Designing a minibinder for a FliL family protein

The target was a flagellar basal body-associated FliL family protein from Nocardioides, possibly a single domain of it.

Target sequence: MLVLDPVQINLEGGHYLRIGIALQMTNNVAHAPDGSKALDATIDLFSGLDMADLGKAKERHHLKEELLEHLEHEYHGDVMGVYFTEFVTQ

Starting minibinder sequence: SKEREMAIEIIRTQFKNASRQYGLDDEEYKKIKKALEEAIDSELSEKALKKAIKAIKKLEETFKVDLEDLIEFLKFLLEEMQ

Predicted structure:
Amino acid sequence: MLVLDPVQINLEGGHYLRIGIALQMTNNVAHAPDGSKALDATIDLFSGLDMADLGKAKERHHLKEELLEHLEHEYHGDVMGVYFTEFVTQ
Amino acid sequence: SKEREMAIEIIRTQFKNASRQYGLDDEEYKKIKKALEEAIDSELSEKALKKAIKAIKKLEETFKVDLEDLIEFLKFLLEEMQ
Repeated sequence: MLVLDPVQINLEGGHYLRIGIALQMTNNVAHAPDGSKALDATIDLFSGLDMADLGKAKERHHLKEELLEHLEHEYHGDVMGVYFTEFVTQ
Repeated sequence: SKEREMAIEIIRTQFKNASRQYGLDDEEYKKIKKALEEAIDSELSEKALKKAIKAIKKLEETFKVDLEDLIEFLKFLLEEMQ
């Protein structure tokens, strides 16, 4: 499991998201990879989104699945799951 | 283990954030806190994780709060830490 430091992301309308993620790695991973690609993908995906939509569990599930698809590609199949460790809007 | 310690800190952080976000009162907070502390004290045992998940789902339904991120993380731990 690779746990990334939380980041603050700008949302639409001057709102903010504090988001932390944990990556589930495959059994073939000997060492935790560098997390900067995952942080970049997270910032790209969540920047400018509507805070009200992020309050909906189904929307967060869809965004998590989309993030996982990107990270599976970026990490060459070594990432098999994404979990939110923090998710706070304001 | 190091992974269990990180998982425990994540559980504590998620619960603290949810409690603040929803203004959980002392009784609801205490029930969930007790269930999570039992899971922590058992080093994330299968039995304690299942009990914690059930307690959190009941609170989510009773008080109409959104704790799905914590539930999903606990389910992940149930599969990974066994």

Every structure and every effect on binding described here came from computation, and none from an experiment.

We begin with D66G, in a loop of the binder, which was predicted to impair binding severely compared with the starting design, our first reference. The aspartate had formed a salt bridge with R60, on a helix of the target. With glycine there, the binder could no longer be placed on the target with confidence. Glycine removes the charge and also lets the backbone move more freely, so either change may have contributed. The edit was dropped.

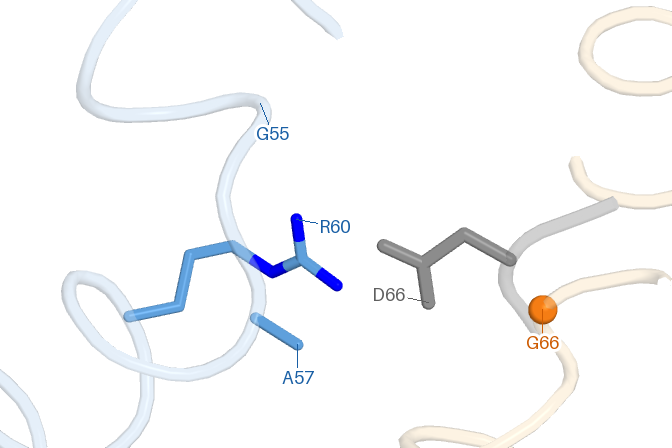
Binder edit D66G near target G55, A57 and R60, with the old side chain in gray, the new one in orange and the target's residues in blue. Here and below, any dashes link polar atoms that lie close in one sampled model; some don't hold up in repeat predictions, and the text doesn't count them.

The next design carried E3L, near the start of the binder's first helix, and its predicted effect was strongly negative. E3 had made a hydrogen bond to the backbone of target M1. Leucine has no polar atoms in its side chain to make such a bond, and the model gave no reliable arrangement of the complex. At this stage, that polar contact may have helped to position the end of the helix.

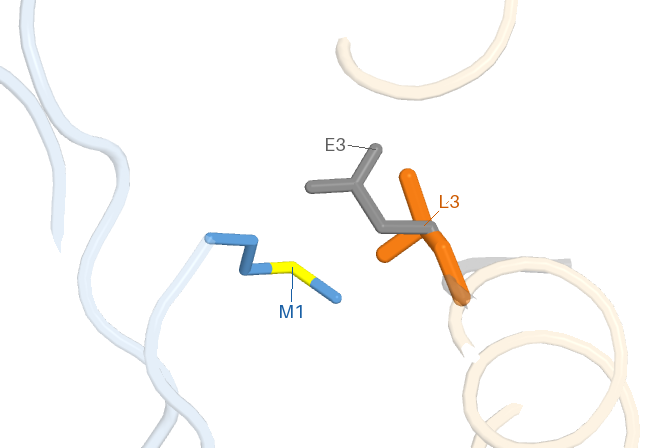
Binder edit E3L beside target M1.

One turn along the same helix, A7W was expected to reduce affinity sharply. The alanine had only grazed target M1, and with tryptophan the binding mode became uncertain. So faint a contact does little to explain the result, though the largest side chain may simply not have fitted in a space that had held a methyl group.

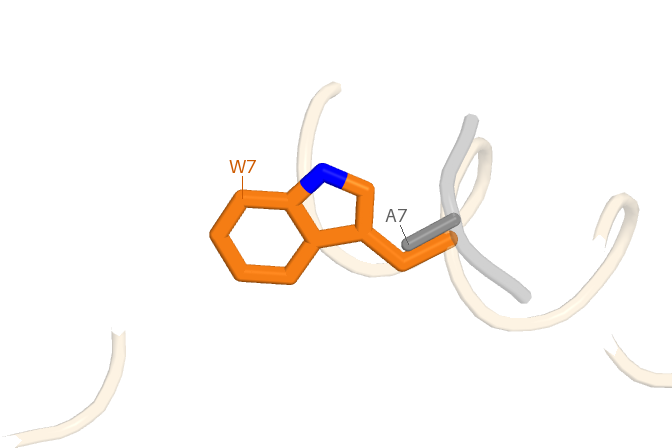
Binder edit A7W, with no target residue near enough to be drawn.

I10H and Q14I, made together in the middle of the first helix, underperformed badly in silico. Binder I10 had rested against V3 and T85 on the target's strands, while Q14 had hydrogen-bonded to the backbone of target F84 and also lain against T85. The pair of edits put a polar ring in place of a hydrophobic side chain and took away a hydrogen-bonding amide. No dependable complex emerged, and we cannot say how much each edit cost.

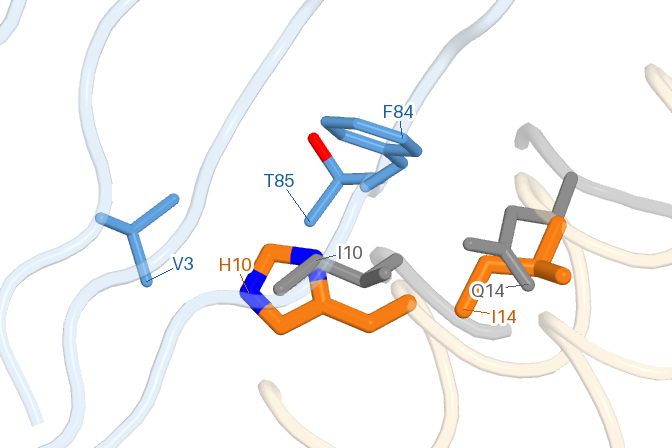
Binder edits I10H and Q14I with target V3, F84 and T85.

Over on the binder's fourth helix, F76S was predicted to be very damaging. The phenylalanine ring had been nestled against target M1, Q24 and Y83, and the serine variant had no well-defined position on the target. Serine is small and polar, so it probably left bare a surface that the ring had covered well.

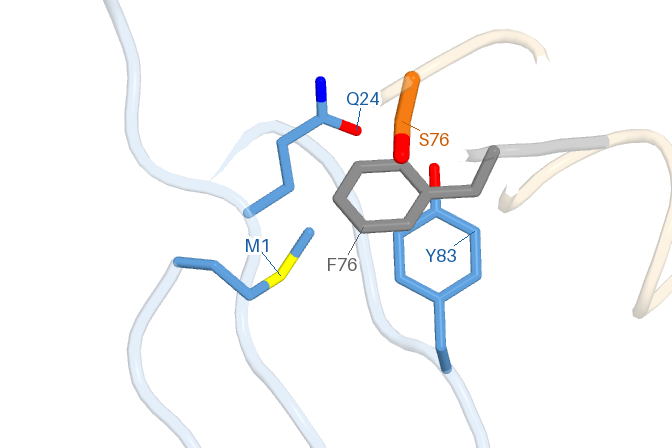
Binder edit F76S with target M1, Q24 and Y83.

Further along that helix, the predicted effect of E80Q was also heavily negative. Binder E80 had hydrogen-bonded to target Q24, and after the edit the model could not settle on a placement. Glutamine has nearly the same shape as glutamate and can still form hydrogen bonds, so the old contact does not readily account for such a large change. The starting design remained the reference.

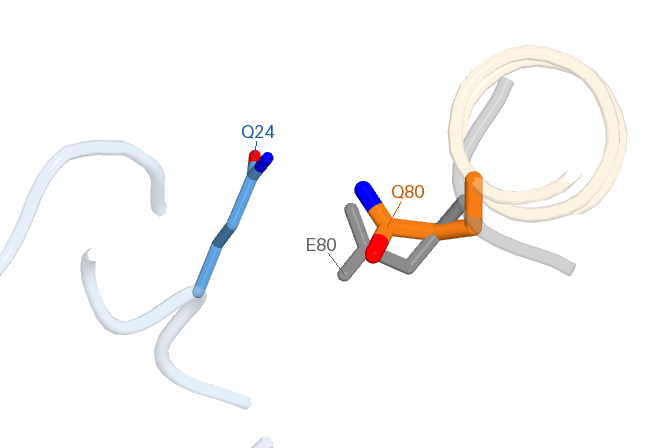
Binder edit E80Q beside target Q24.

Y22F, in the first helix, was predicted to improve binding. Neither the tyrosine nor the phenylalanine kept up any contact with the target, so the interface offers no direct explanation. Removing the hydroxyl may have changed how the binder's own helices fit together, but that is a guess. This design became the reference.

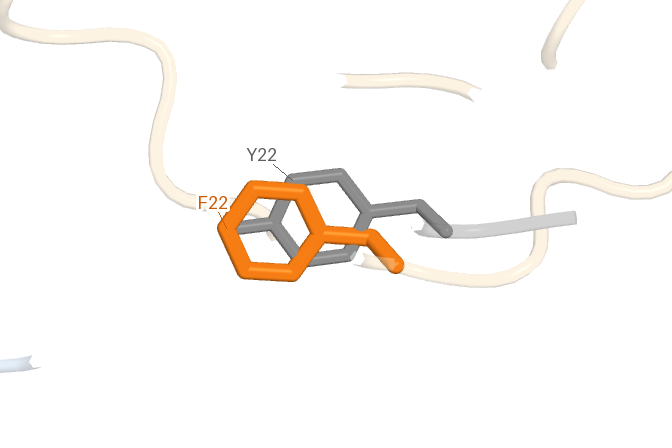
Binder edit Y22F, with no target residue within drawing distance.

On that background, E72D in the fourth helix was expected to enhance affinity. Binder E72 had formed a salt bridge with target K64 in the starting design, but in the reference it only brushed K64 and Y83. The aspartate made the salt bridge to K64 again. It carries the same charge on a side chain one carbon shorter, which plausibly held the carboxylate more steadily beside the lysine. The reference now carried both Y22F and E72D.

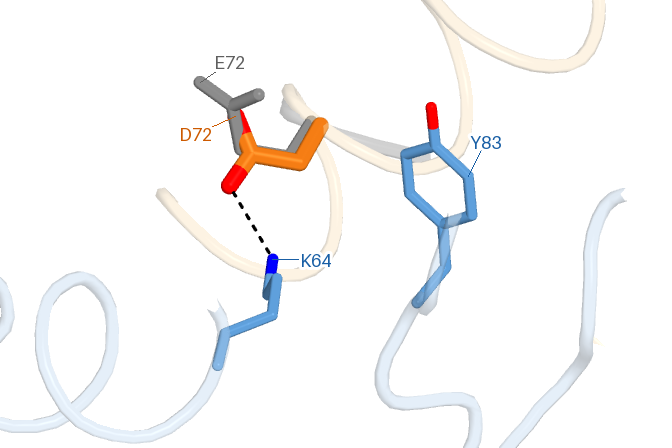
Binder edit E72D with target K64 and Y83.

Next came E68F with D69N, a pair in the fourth helix that fell far below the reference in silico. Binder E68 had lain against target A57. Binder D69 had touched target R60 and F84 and formed a salt bridge with that arginine. With both edits, the complex was no longer predicted with confidence. Removing neighbouring negative charges near a basic target helix is a likely cause, although this design alone could not separate the edits, or charge from bulk. Neither was kept.

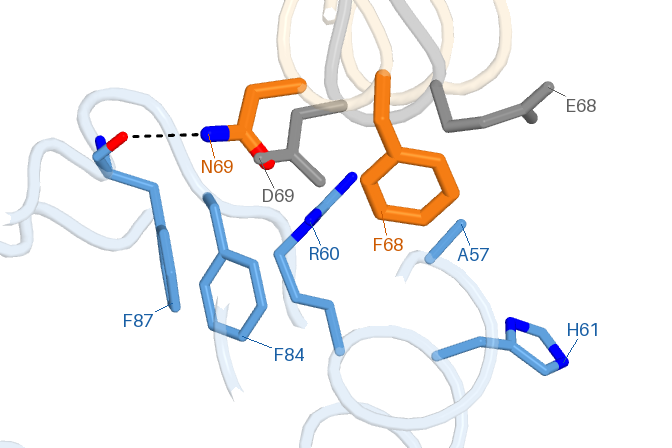
Binder edits E68F and D69N with target A57, R60, H61, F84 and F87.

Back in the first helix, M6I together with N17S was predicted to be advantageous. Binder M6 had sat against target V3, which the isoleucine only skimmed. N17 had hydrogen-bonded to target E86 and touched V88, whereas the serine lay against E86 and hydrogen-bonded to the backbone of F87. Other contacts shifted as well. Binder T13 now met target T85, binder Q21 reached V88, and binder R20 came close to the like-charged target R18. Meanwhile, binder E3 lost its bond to target M1, and binder E68 left A57.

One reading is that the smaller serine let this end of the helix settle closer to the target's strand, but neither edit was tried alone, so the credit belongs to the pair. The hydrogen bond from E3 was evidently dispensable in this arrangement. Both edits joined the reference.

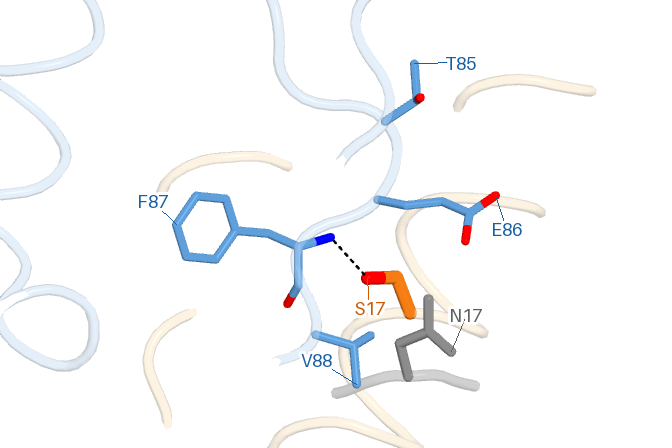
Binder edit N17S with target T85, E86, F87 and V88.

E68F on its own was predicted to be tolerated, with essentially no change from the new reference. The glutamate by now had no lasting contact with the target, and the phenylalanine leaned against target H61. An added contact, then, need not bring a predicted gain. The result also cast suspicion on D69N in the earlier pair, although the background had changed in between. E68F was not carried forward.

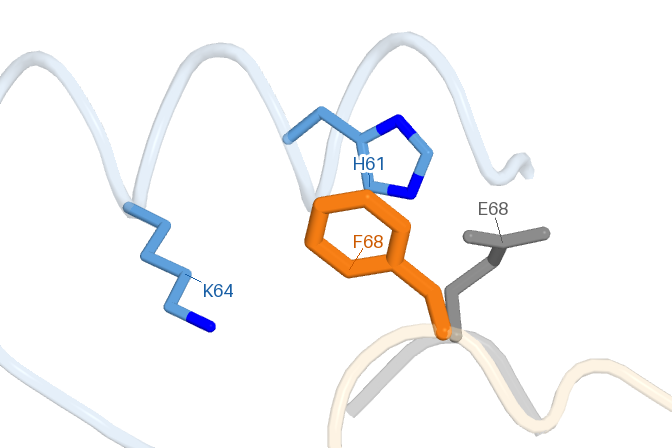
Binder edit E68F with target H61 and K64.

Combining D69N with F76M was predicted to impair binding greatly. In the reference, binder D69 formed salt bridges with target R60 and K64 and rested against F84, while binder F76 still covered target M1, Q24 and Y83. The edited binder found no convincing position. Methionine is hydrophobic but lacks a flat, rigid ring, and asparagine lacks the charge. Either could have mattered, so this design gave no separate verdict on methionine.

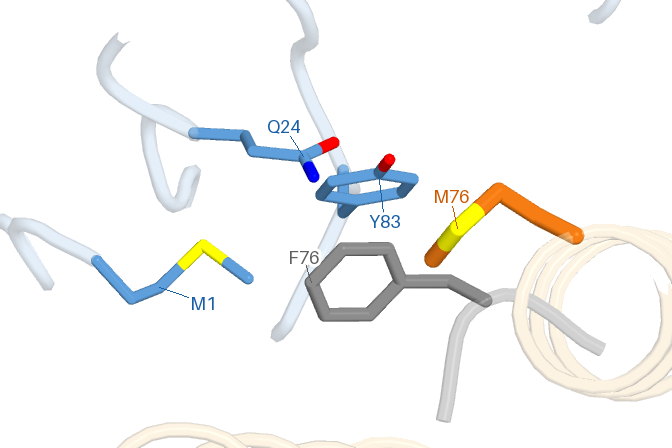
Binder edit F76M with target M1, Q24 and Y83.

For R20K, in the first helix, the expectation was a steep reduction in affinity. The arginine had lain against target V88, despite sitting near the positive charge of target R18. The lysine made no persistent contact with the target at all. Since both residues are positive, the difference probably lay in shape, with arginine's longer reach and flat guanidinium group providing packing that lysine did not. Arginine stayed.

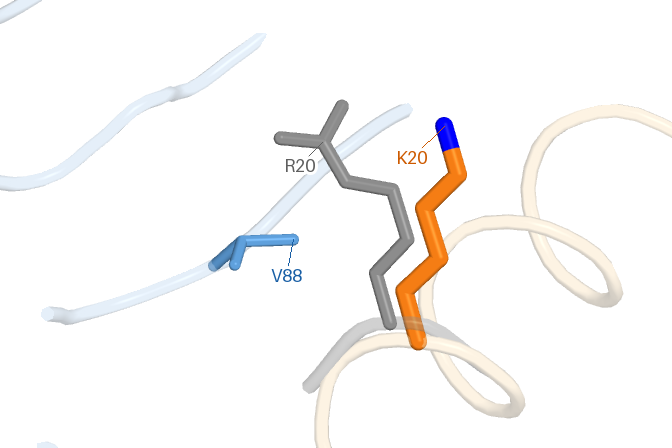
Binder edit R20K beside target V88.

D69N by itself underperformed the reference by a wide margin in silico. Here the complex could still be modelled, which made the comparison informative. The asparagine kept the contact with target F84, but the salt bridges to R60 and K64 were gone. Because the two side chains are so close in size, this points to the negative charge as the thing that mattered. It also suggests that D69N could have been enough to account for both earlier pairs that contained it.

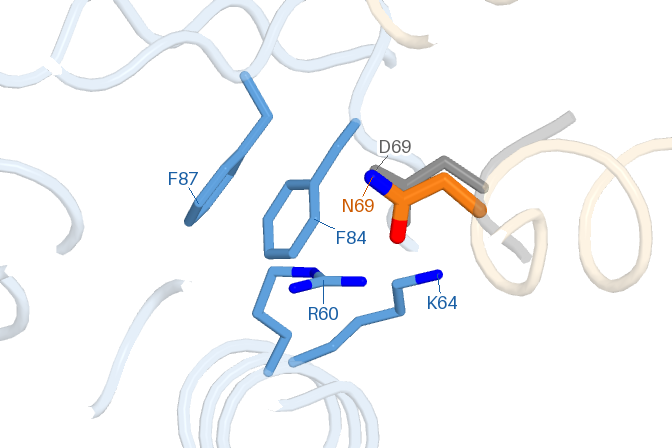
Binder edit D69N with target R60, K64, F84 and F87.

D66E with D69L was predicted to be highly damaging. Both of the binder's aspartates had paired with target R60, and D69 had also engaged K64 and F84. After the edits, the binder's placement was unreliable. Leucine might seem a good neighbour for F84, but like asparagine it cannot form a salt bridge, which fits what we saw with D69N. Whether the longer glutamate would serve at position 66 remained open, since it was never tried alone.

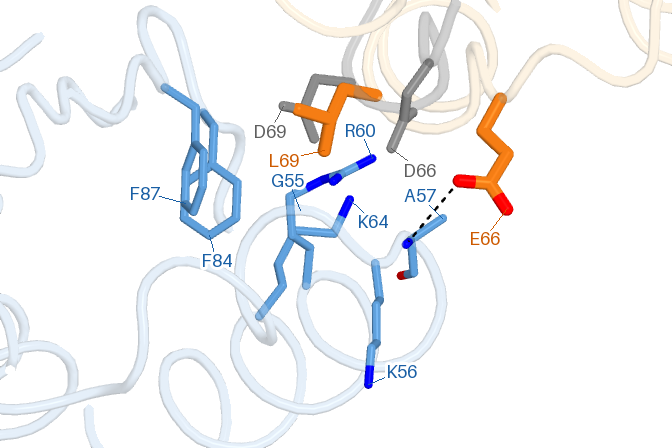
Binder edits D66E and D69L with nearby target residues, including R60, K64 and F84.

E37D in the second helix and E80K in the fourth together had a neutral predicted effect. Binder position 37 had no regular contact with the target as either residue. Binder E80 by now only grazed target Q24, and the lysine made glancing contact with target Q24 and M80. Recall that the milder E80Q had fared very poorly in the starting design. Position 80 may have mattered less once its hydrogen bond had faded, although the different background and the accompanying edit make that uncertain. The reference was unchanged.

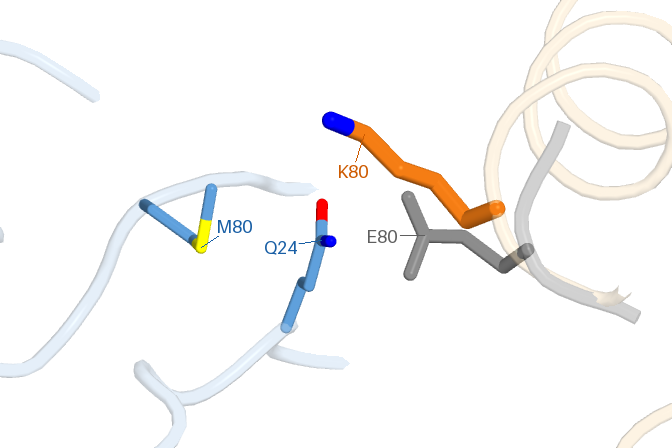
Binder edit E80K with target Q24 and M80.

T13R, in the first helix, left predicted affinity about where it was. The threonine had fitted against target T85 and E86, whereas the arginine only brushed target V3, L4 and T85. One might expect an arginine to pair with nearby E86, but no such salt bridge appeared. The position seemed able to accommodate a long, flexible side chain without profiting from it, and threonine was retained.

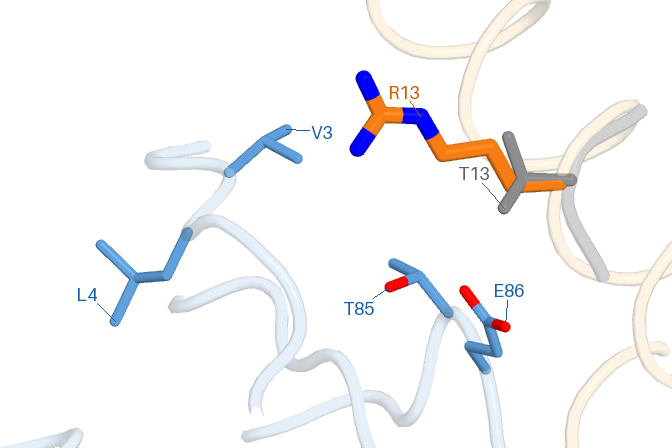
Binder edit T13R with target V3, L4, T85 and E86.

One turn away, S17K had a strongly negative predicted effect. The serine had tucked against target E86 and hydrogen-bonded to the backbone of F87, and with lysine no trustworthy complex was obtained. A positive charge beside E86 might look attractive, but lysine was probably too long for a site so near the target's backbone. Asparagine and serine, both compact and polar, had each been accommodated there.

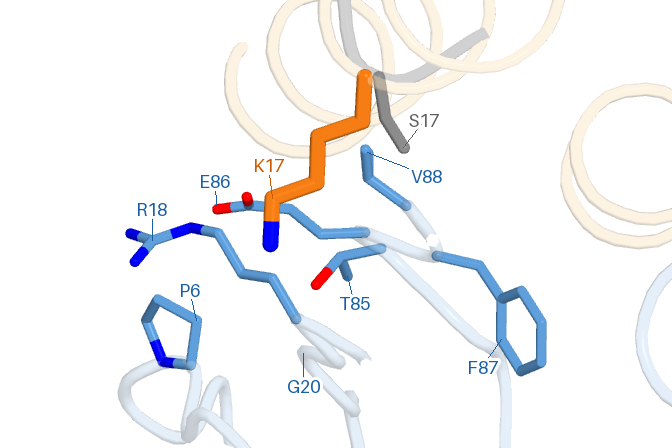
Binder edit S17K, laid onto the earlier design's pose, with target residues including R18, E86, F87 and V88.

The best design overall was therefore the reference carrying M6I, N17S, Y22F and E72D. It far outperformed the starting design in silico, and its interface was predicted with confidence.

Final minibinder sequence: SKEREIAIEIIRTQFKSASRQFGLDDEEYKKIKKALEEAIDSELSEKALKKAIKAIKKLEETFKVDLEDLIDFLKFLLEEMQ

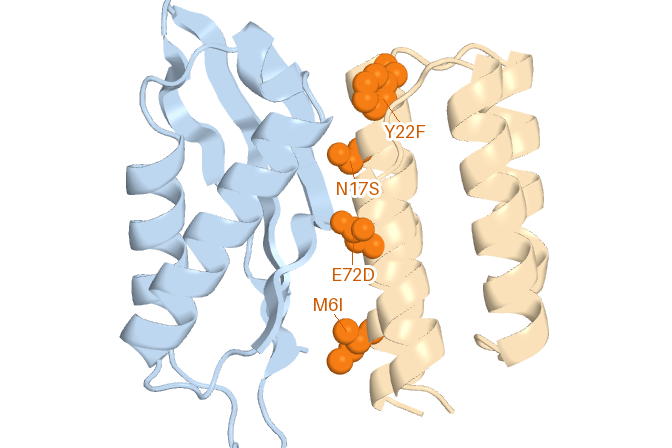
The whole final complex, with the target in pale blue, the binder in pale orange and the side chains that differ from the start as orange spheres.

So what does this target want from a binder? The predictions favor acidic side chains facing the target's R60 and K64, supplied here by aspartates at binder positions 66, 69 and 72. The evidence for charge was clearest at 69, and aspartate did better than glutamate at 72. Beside that patch, they favor aromatic packing, with binder F76 over target M1, Q24 and Y83, and binder F73 also against Y83, though position 73 was never varied.

Along the target's strand from F84 to T89, the predictions favor a helix that combines close packing with hydrogen bonds to the backbone. In the best design, hydrophobic I10 met target V3 and T85, polar Q14, S17 and Q21 bonded to the backbone of target F84, F87 and T89 respectively, and R20 lay against target V88. Away from the contacts, phenylalanine was preferred to tyrosine at binder position 22. Positions 13 and 68 looked permissive, as did 37 and 80 when edited together in the improved binder. What the predictions argue against is removing the charge at 69, putting glycine at 66, shrinking F76 to serine, trading R20 for lysine, or introducing a side chain as large as tryptophan at 7 or lysine at 17.